A nanobody against a Microbulbifer thioredoxin family protein

A tryptophan, with its broad indole ring and hydrogen-bonding NH, stood just ahead of the paired cysteines in the target, a thioredoxin family protein from Microbulbifer. Nothing here was measured: structures and binding effects alike were computational predictions.

Target sequence: MSSSDYWEPYSAERLETARSEGRAVLANMTAAWCITCLMNEKAVLSSTEVSDALERLNVVALKGDWTNQDPRISELLAKYGRTSVPLYLLYPADGGDAKILPQILSQDDLLQELENAVDSPLSTGVTQ

Starting nanobody: EVQLVESGGGLVQAGGSLRLSCVASGITLGDHQLAWYRQPPGNERDWVATILGDITVYADSVKGRFTVSRDNAKNTLYLQMNSLEPEDTATYYCWDADDDIWGQGTLVTVSS

Residues were numbered sequentially along each chain, not by an antibody scheme. All mutations were in the binder, and each design was built on and compared with the best so far, called the working design. The starting nanobody had no reliably modelled placement on the target.

Once Q to N at position 33 in CDR1 was introduced, with L to I at 52 and I to V at 55 in CDR2, the predicted interaction weakened. Neither parent nor variant docked convincingly, so no contact could explain the cost of these conservative changes.

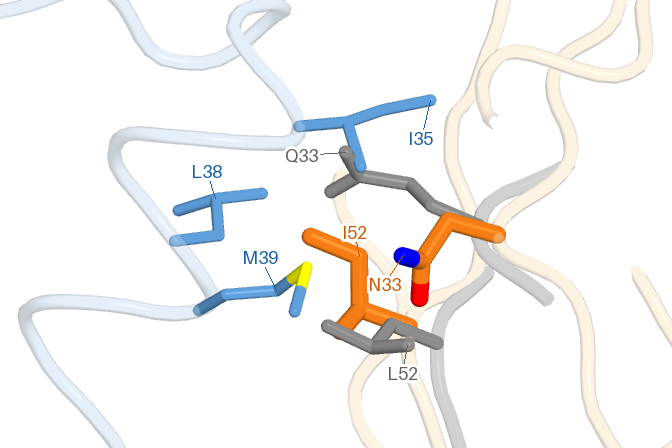
The mutations L to I at 52 and Q to N at 33 are overlaid near target I35, L38 and M39, with old side chains gray, new ones orange and target residues blue. These views use one predicted model apiece and draw its polar contacts as dashes; the text follows the consensus of the predictions, so the two can differ.

When it came to T to L at position 50 in CDR2 and W to G at 95 in CDR3, predicted binding got worse. A hydroxyl and a large ring were removed together, but the placement stayed uncertain and neither could be blamed.

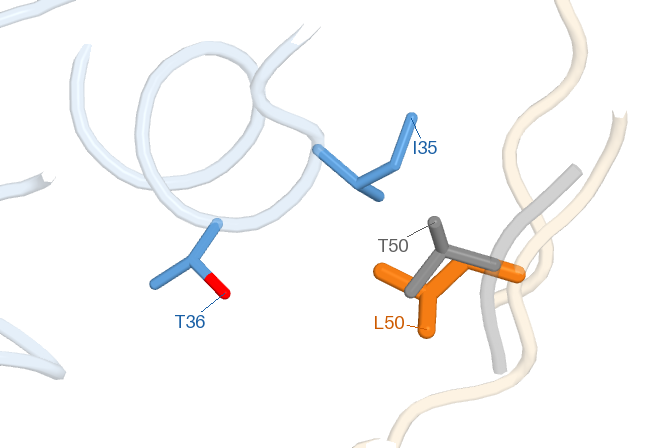
T to L at 50 is overlaid near target I35 and T36.

The computed affinity of the variant with T to S at position 50 came out ahead. A definite complex appeared, in which the serine lay against target W33 and hydrogen-bonded to its backbone. Shedding a methyl group may have let the hydroxyl approach more easily. This became the working design.

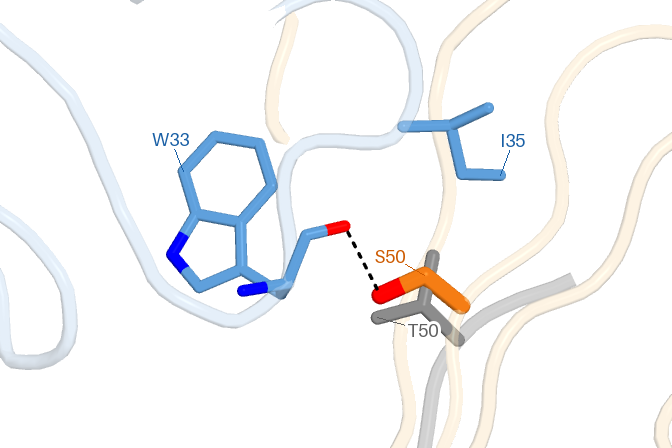
T to S at 50 is shown with target W33 and I35.

In the mutant with L to T at position 52, I to Y at 55 and V to W at 57, predicted binding was greatly diminished. All three original CDR2 side chains had rested against target I35, with V57 also reaching target L38. Replacing this aliphatic cluster with a small polar residue and two bulky rings may have spoiled its fit, and no clear complex remained.

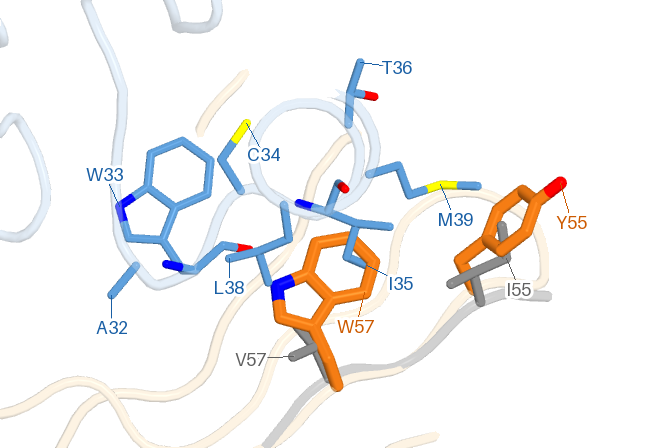
V to W at 57 and I to Y at 55 are placed on the earlier pose, near target W33, I35 and L38.

Together, S to R at position 50 and W to F at 95 likely left complex formation about unaffected. Arginine still touched target W33 but lacked serine's backbone hydrogen bond, while the ring at 95 moved from target W33 to Q69. Binder Q33 lost its hold on target W33 and the I35 backbone, and binder Y37 lost its hydrogen bond to target W33. The contacts did not explain why these losses cost so little, and the working design was retained.

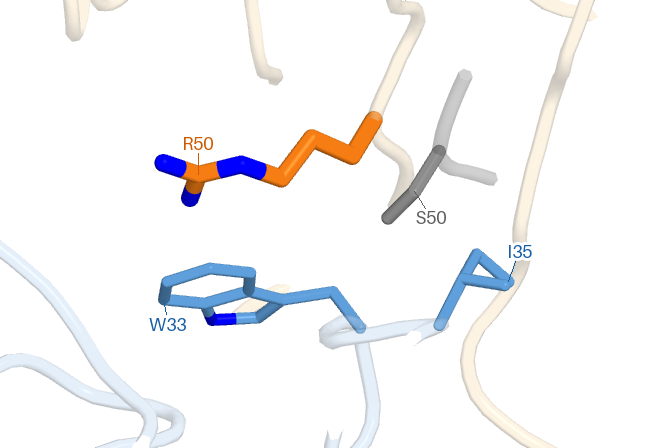
S to R at 50 is shown with target W33 and I35.

Once Q to M at position 33 and A to H at 97 in CDR3 were introduced, the modelled interaction weakened. Both original residues had touched target W33, and the glutamine had hydrogen-bonded to the backbone of target I35. Methionine could not donate that bond, and histidine needed more room than alanine; either might have unsettled the docking, which became uncertain.

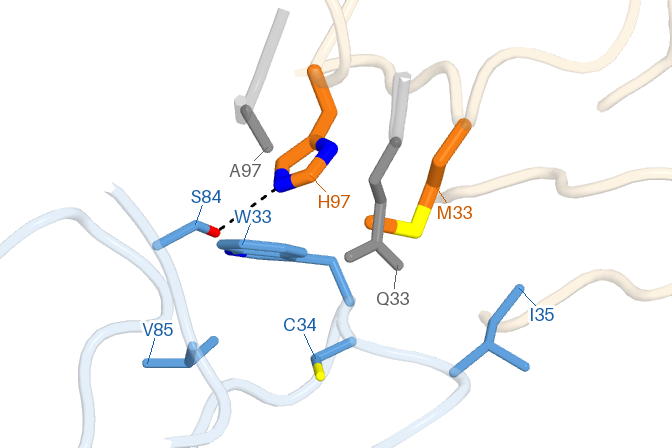
Q to M at 33 and A to H at 97 are shown near target W33, I35, S84 and V85.

With L to M at position 52 and W to F at 95, predicted binding got much worse. The leucine had met target I35 and the tryptophan target W33, but the variant had no dependable placement. Phenylalanine had been tolerated alongside binder R50, so the methionine or the particular combination may have been responsible.

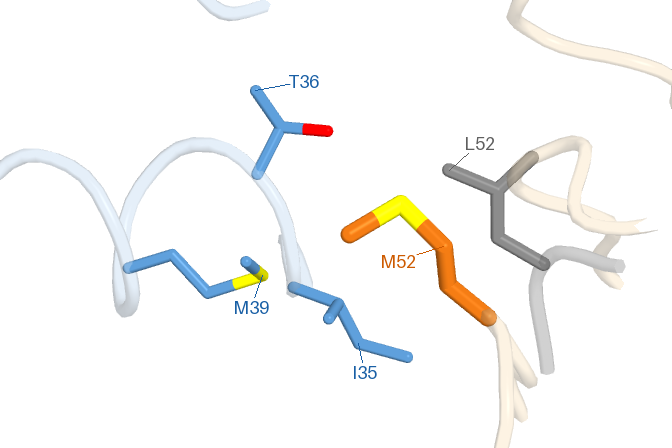
L to M at 52 is shown with target I35, T36 and M39.

The computed affinity of the variant with S to A at position 50 and T to Y at 56 came out far behind, with no clear complex. Alanine removed the hydroxyl that had bonded to the backbone of target W33, while tyrosine added bulk at a CDR2 position with no steady target contact. Their effects could not be separated.

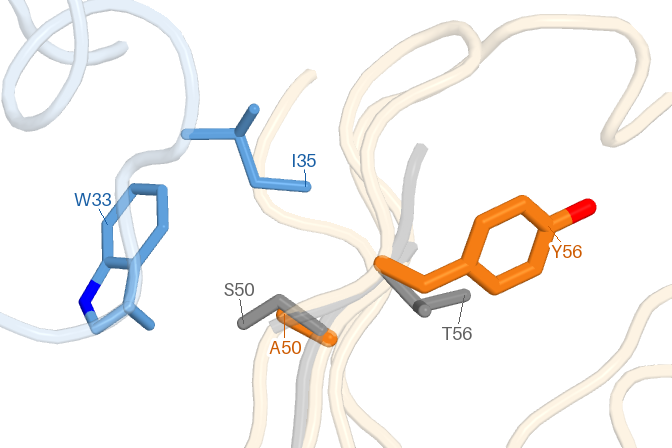
S to A at 50 and T to Y at 56 are placed on the earlier pose, near target W33 and I35.

In the mutant with V to D at position 57 and W to Y at 95, predicted binding was sharply diminished and the docking became doubtful. A carboxylate was plausibly a poor substitute for valine against nonpolar target I35 and L38, although the ring facing target W33 had also shrunk.

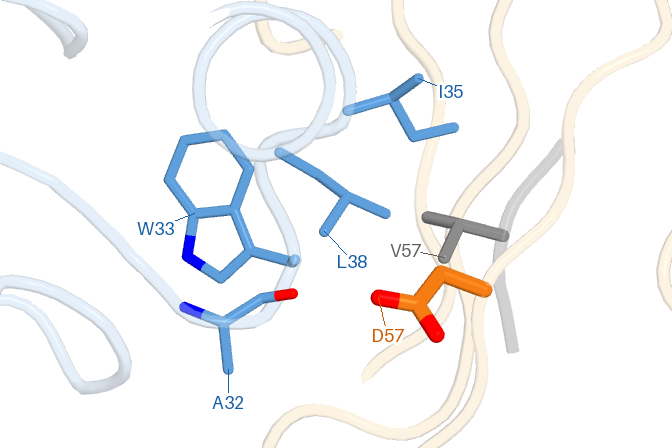
V to D at 57 is shown with target A32, W33, I35 and L38.

The pairing of Q to V at position 33 with V to M at 57 likely disfavored complex formation strongly. Valine lacked the amide that had reached the backbone of target I35, and methionine put a longer chain where binder V57 had met target I35 and L38. Both were hydrophobic, yet no reliable placement survived.

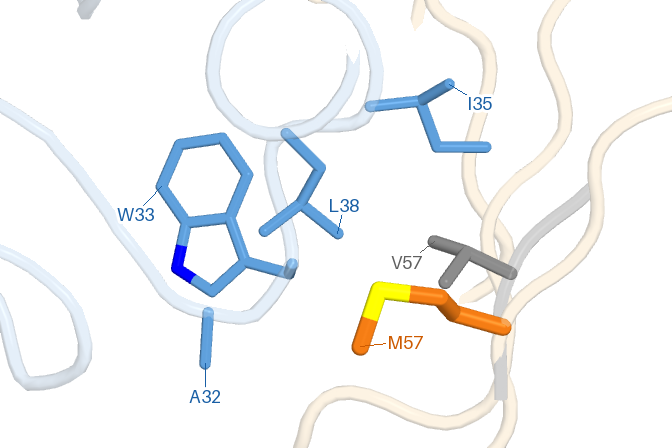
V to M at 57 is shown with target A32, W33, I35 and L38.

Once L to F at position 29 in CDR1, Q to L at 33 and S to T at 50 were introduced, the predicted interaction weakened greatly. Binder L29 had made no steady contact, but the other two had each touched target W33 and hydrogen-bonded to the target backbone. The docking became uncertain, as with every replacement of binder Q33 so far, though none had been tested alone.

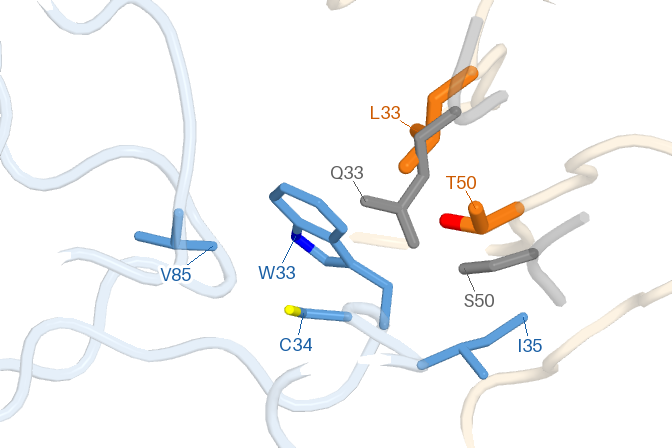
Q to L at 33 and S to T at 50 are shown with target W33, C34, I35 and V85.

When it came to W to I at position 95 alone, predicted binding got much worse and the complex lost definition. The binder's indole had lain against target W33, and a short, branched side chain probably could not replace that broad surface.

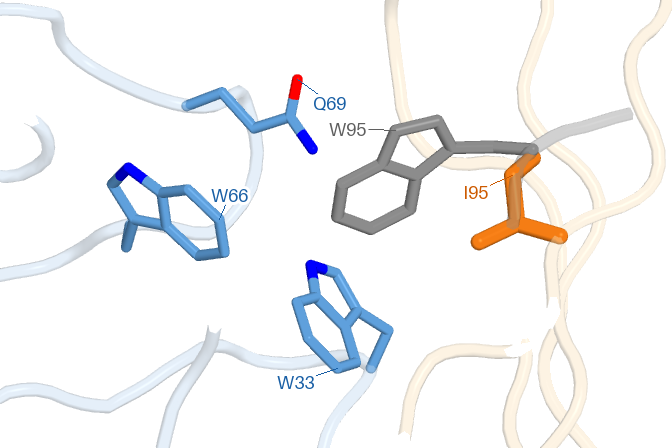
W to I at 95 is shown with target W33, W66 and Q69.

The computed affinity of the variant with S to E at position 50 came out far behind, again without a trustworthy placement. Serine had bonded to the backbone of target W33. Since long arginine had been tolerated here alongside binder F95, negative charge near the target's indole seemed a likelier problem than length.

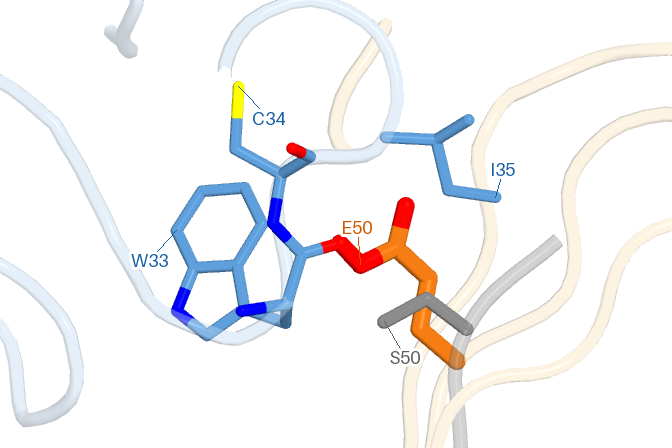
S to E at 50 is shown with target W33, C34 and I35.

In the mutant with S to T at position 50 and L to E at 52, predicted binding was enhanced. Threonine kept contact with target W33 but not the backbone hydrogen bond, glutamate only grazed target I35, and binder Q33 lost its bond to that residue's backbone. These contacts did not explain the gain. However, this new working design differed from the lower-ranked starting nanobody only at 52, so glutamate was favored over leucine when threonine occupied 50.

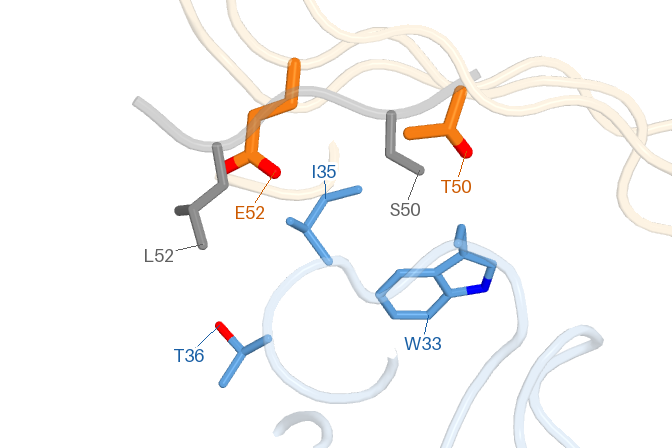
S to T at 50 and L to E at 52 are shown with target W33, I35 and T36.

On its own, W to F at position 95 likely left complex formation roughly unchanged. In this working design the tryptophan leaned on target Q69, which phenylalanine only brushed. A smaller aromatic ring apparently sufficed, but tryptophan was kept.

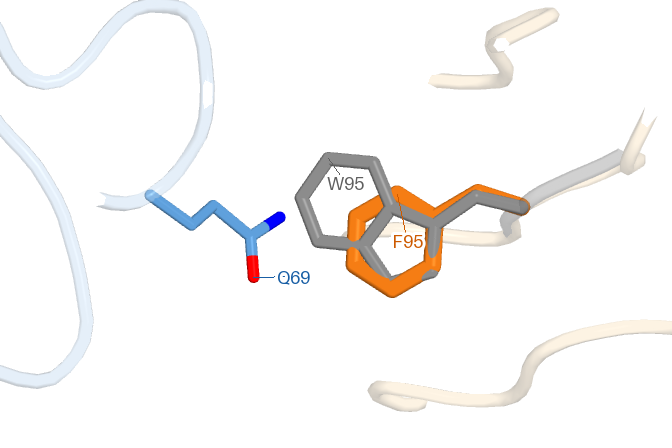
W to F at 95 is shown with target Q69.

Once T to G at position 50 was introduced, the predicted interaction persisted essentially unaltered. Glycine gave up threonine's contact with target W33, suggesting that this contact contributed little in this background. Threonine stayed in the working design.

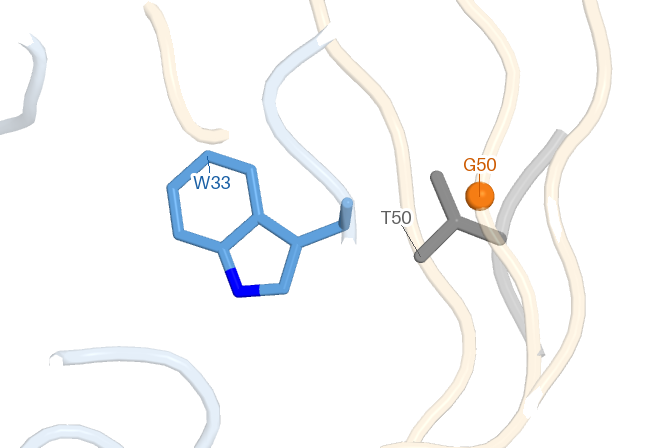
T to G at 50 is shown with target W33.

With H to G at position 32 in CDR1, and A to S at 97 and D to G at 100 in CDR3, predicted binding got much better. None of the old residues had a steady target contact in the working design. Now the backbone of binder S97 hydrogen-bonded to target T83, which binder G100 touched lightly, while binder G32 made no lasting contact. Binder Q33 also gained a bond to the backbone of target V85, and binder W95 reached target S84. The glycines may have let the loops settle closer, but no single mutation could be credited. All three were carried forward.

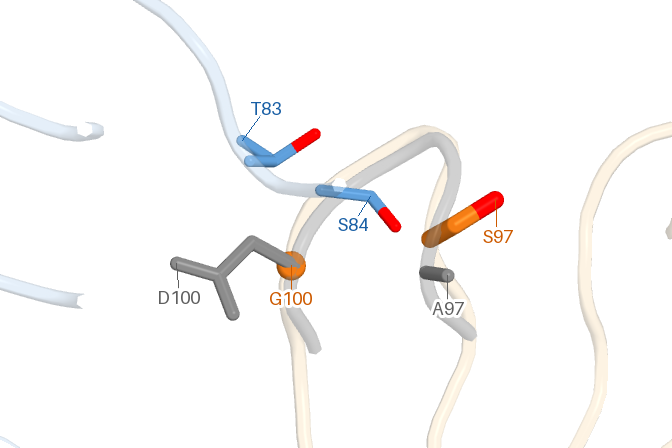
A to S at 97 and D to G at 100 are overlaid near target T83 and S84.

The computed affinity of the variant with E to D at position 52 and G to M at 53 came out ahead. Glutamate had by then come to rest against target I35 and hydrogen-bond to its backbone, and the shorter aspartate did both as well. Methionine added a contact with target I35 where glycine had none. That nonpolar cover was a plausible, though not isolated, source of the gain, and both mutations were kept.

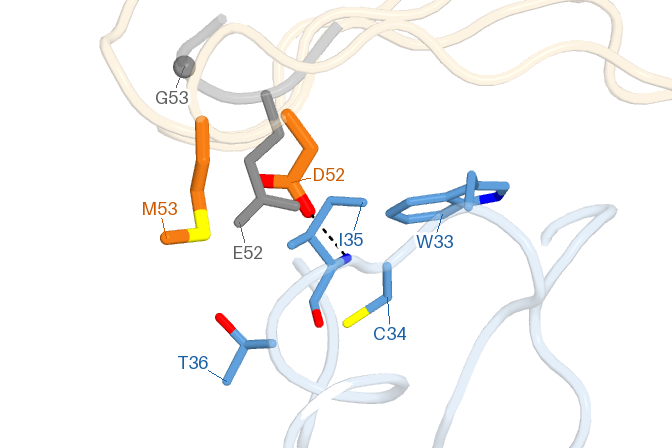
E to D at 52 and G to M at 53 are shown with target W33, C34, I35 and T36.

This last design was the best overall, with a confidently modelled interface and predicted binding far better than at the start. It differed from the starting nanobody at G32, D52, M53, S97 and G100.

Final nanobody: EVQLVESGGGLVQAGGSLRLSCVASGITLGDGQLAWYRQPPGNERDWVATIDMDITVYADSVKGRFTVSRDNAKNTLYLQMNSLEPEDTATYYCWDSDDGIWGQGTLVTVSS

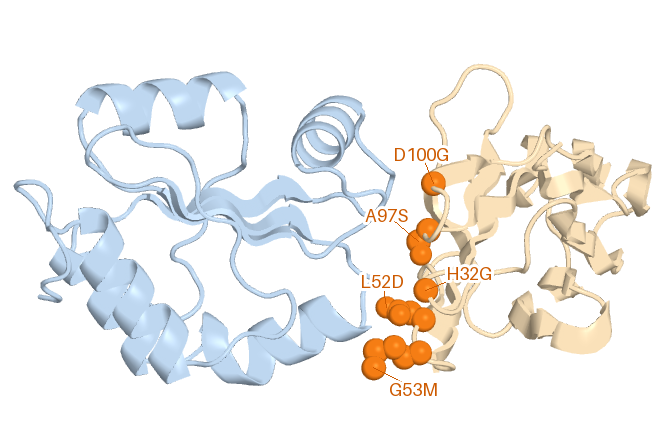
The final complex is shown with the target pale blue, the binder pale orange and side chains that differ from the start as orange spheres.

The predictions favored a binder that surrounded target W33, using Q33, W47, T50, V57 and W95. An aromatic ring suited binder position 95, where tryptophan also met target W66, Q69 and S84. Glutamine at 33 supplied hydrogen bonds to target S84 and the V85 backbone. Target I35 was best served by nonpolar binder M53 and I55, with an acidic residue at 52 bonding to its backbone. Small residues at binder positions 32, 97 and 100 were favored as a group, with the backbone at 97 bonding to target T83. The binder's framework aromatics, never varied, completed the interface: Y37 hydrogen-bonded to target W33, Q69 and the T67 backbone, W47 met target T67 and N68, and W102 lay against target Q69.

The clearest things to avoid, each tested in one background, were glutamate at binder position 50 and isoleucine at 95. The predictions also disfavored replacing binder Q33, I55 or V57, although those mutations were only ever tried in combination with others.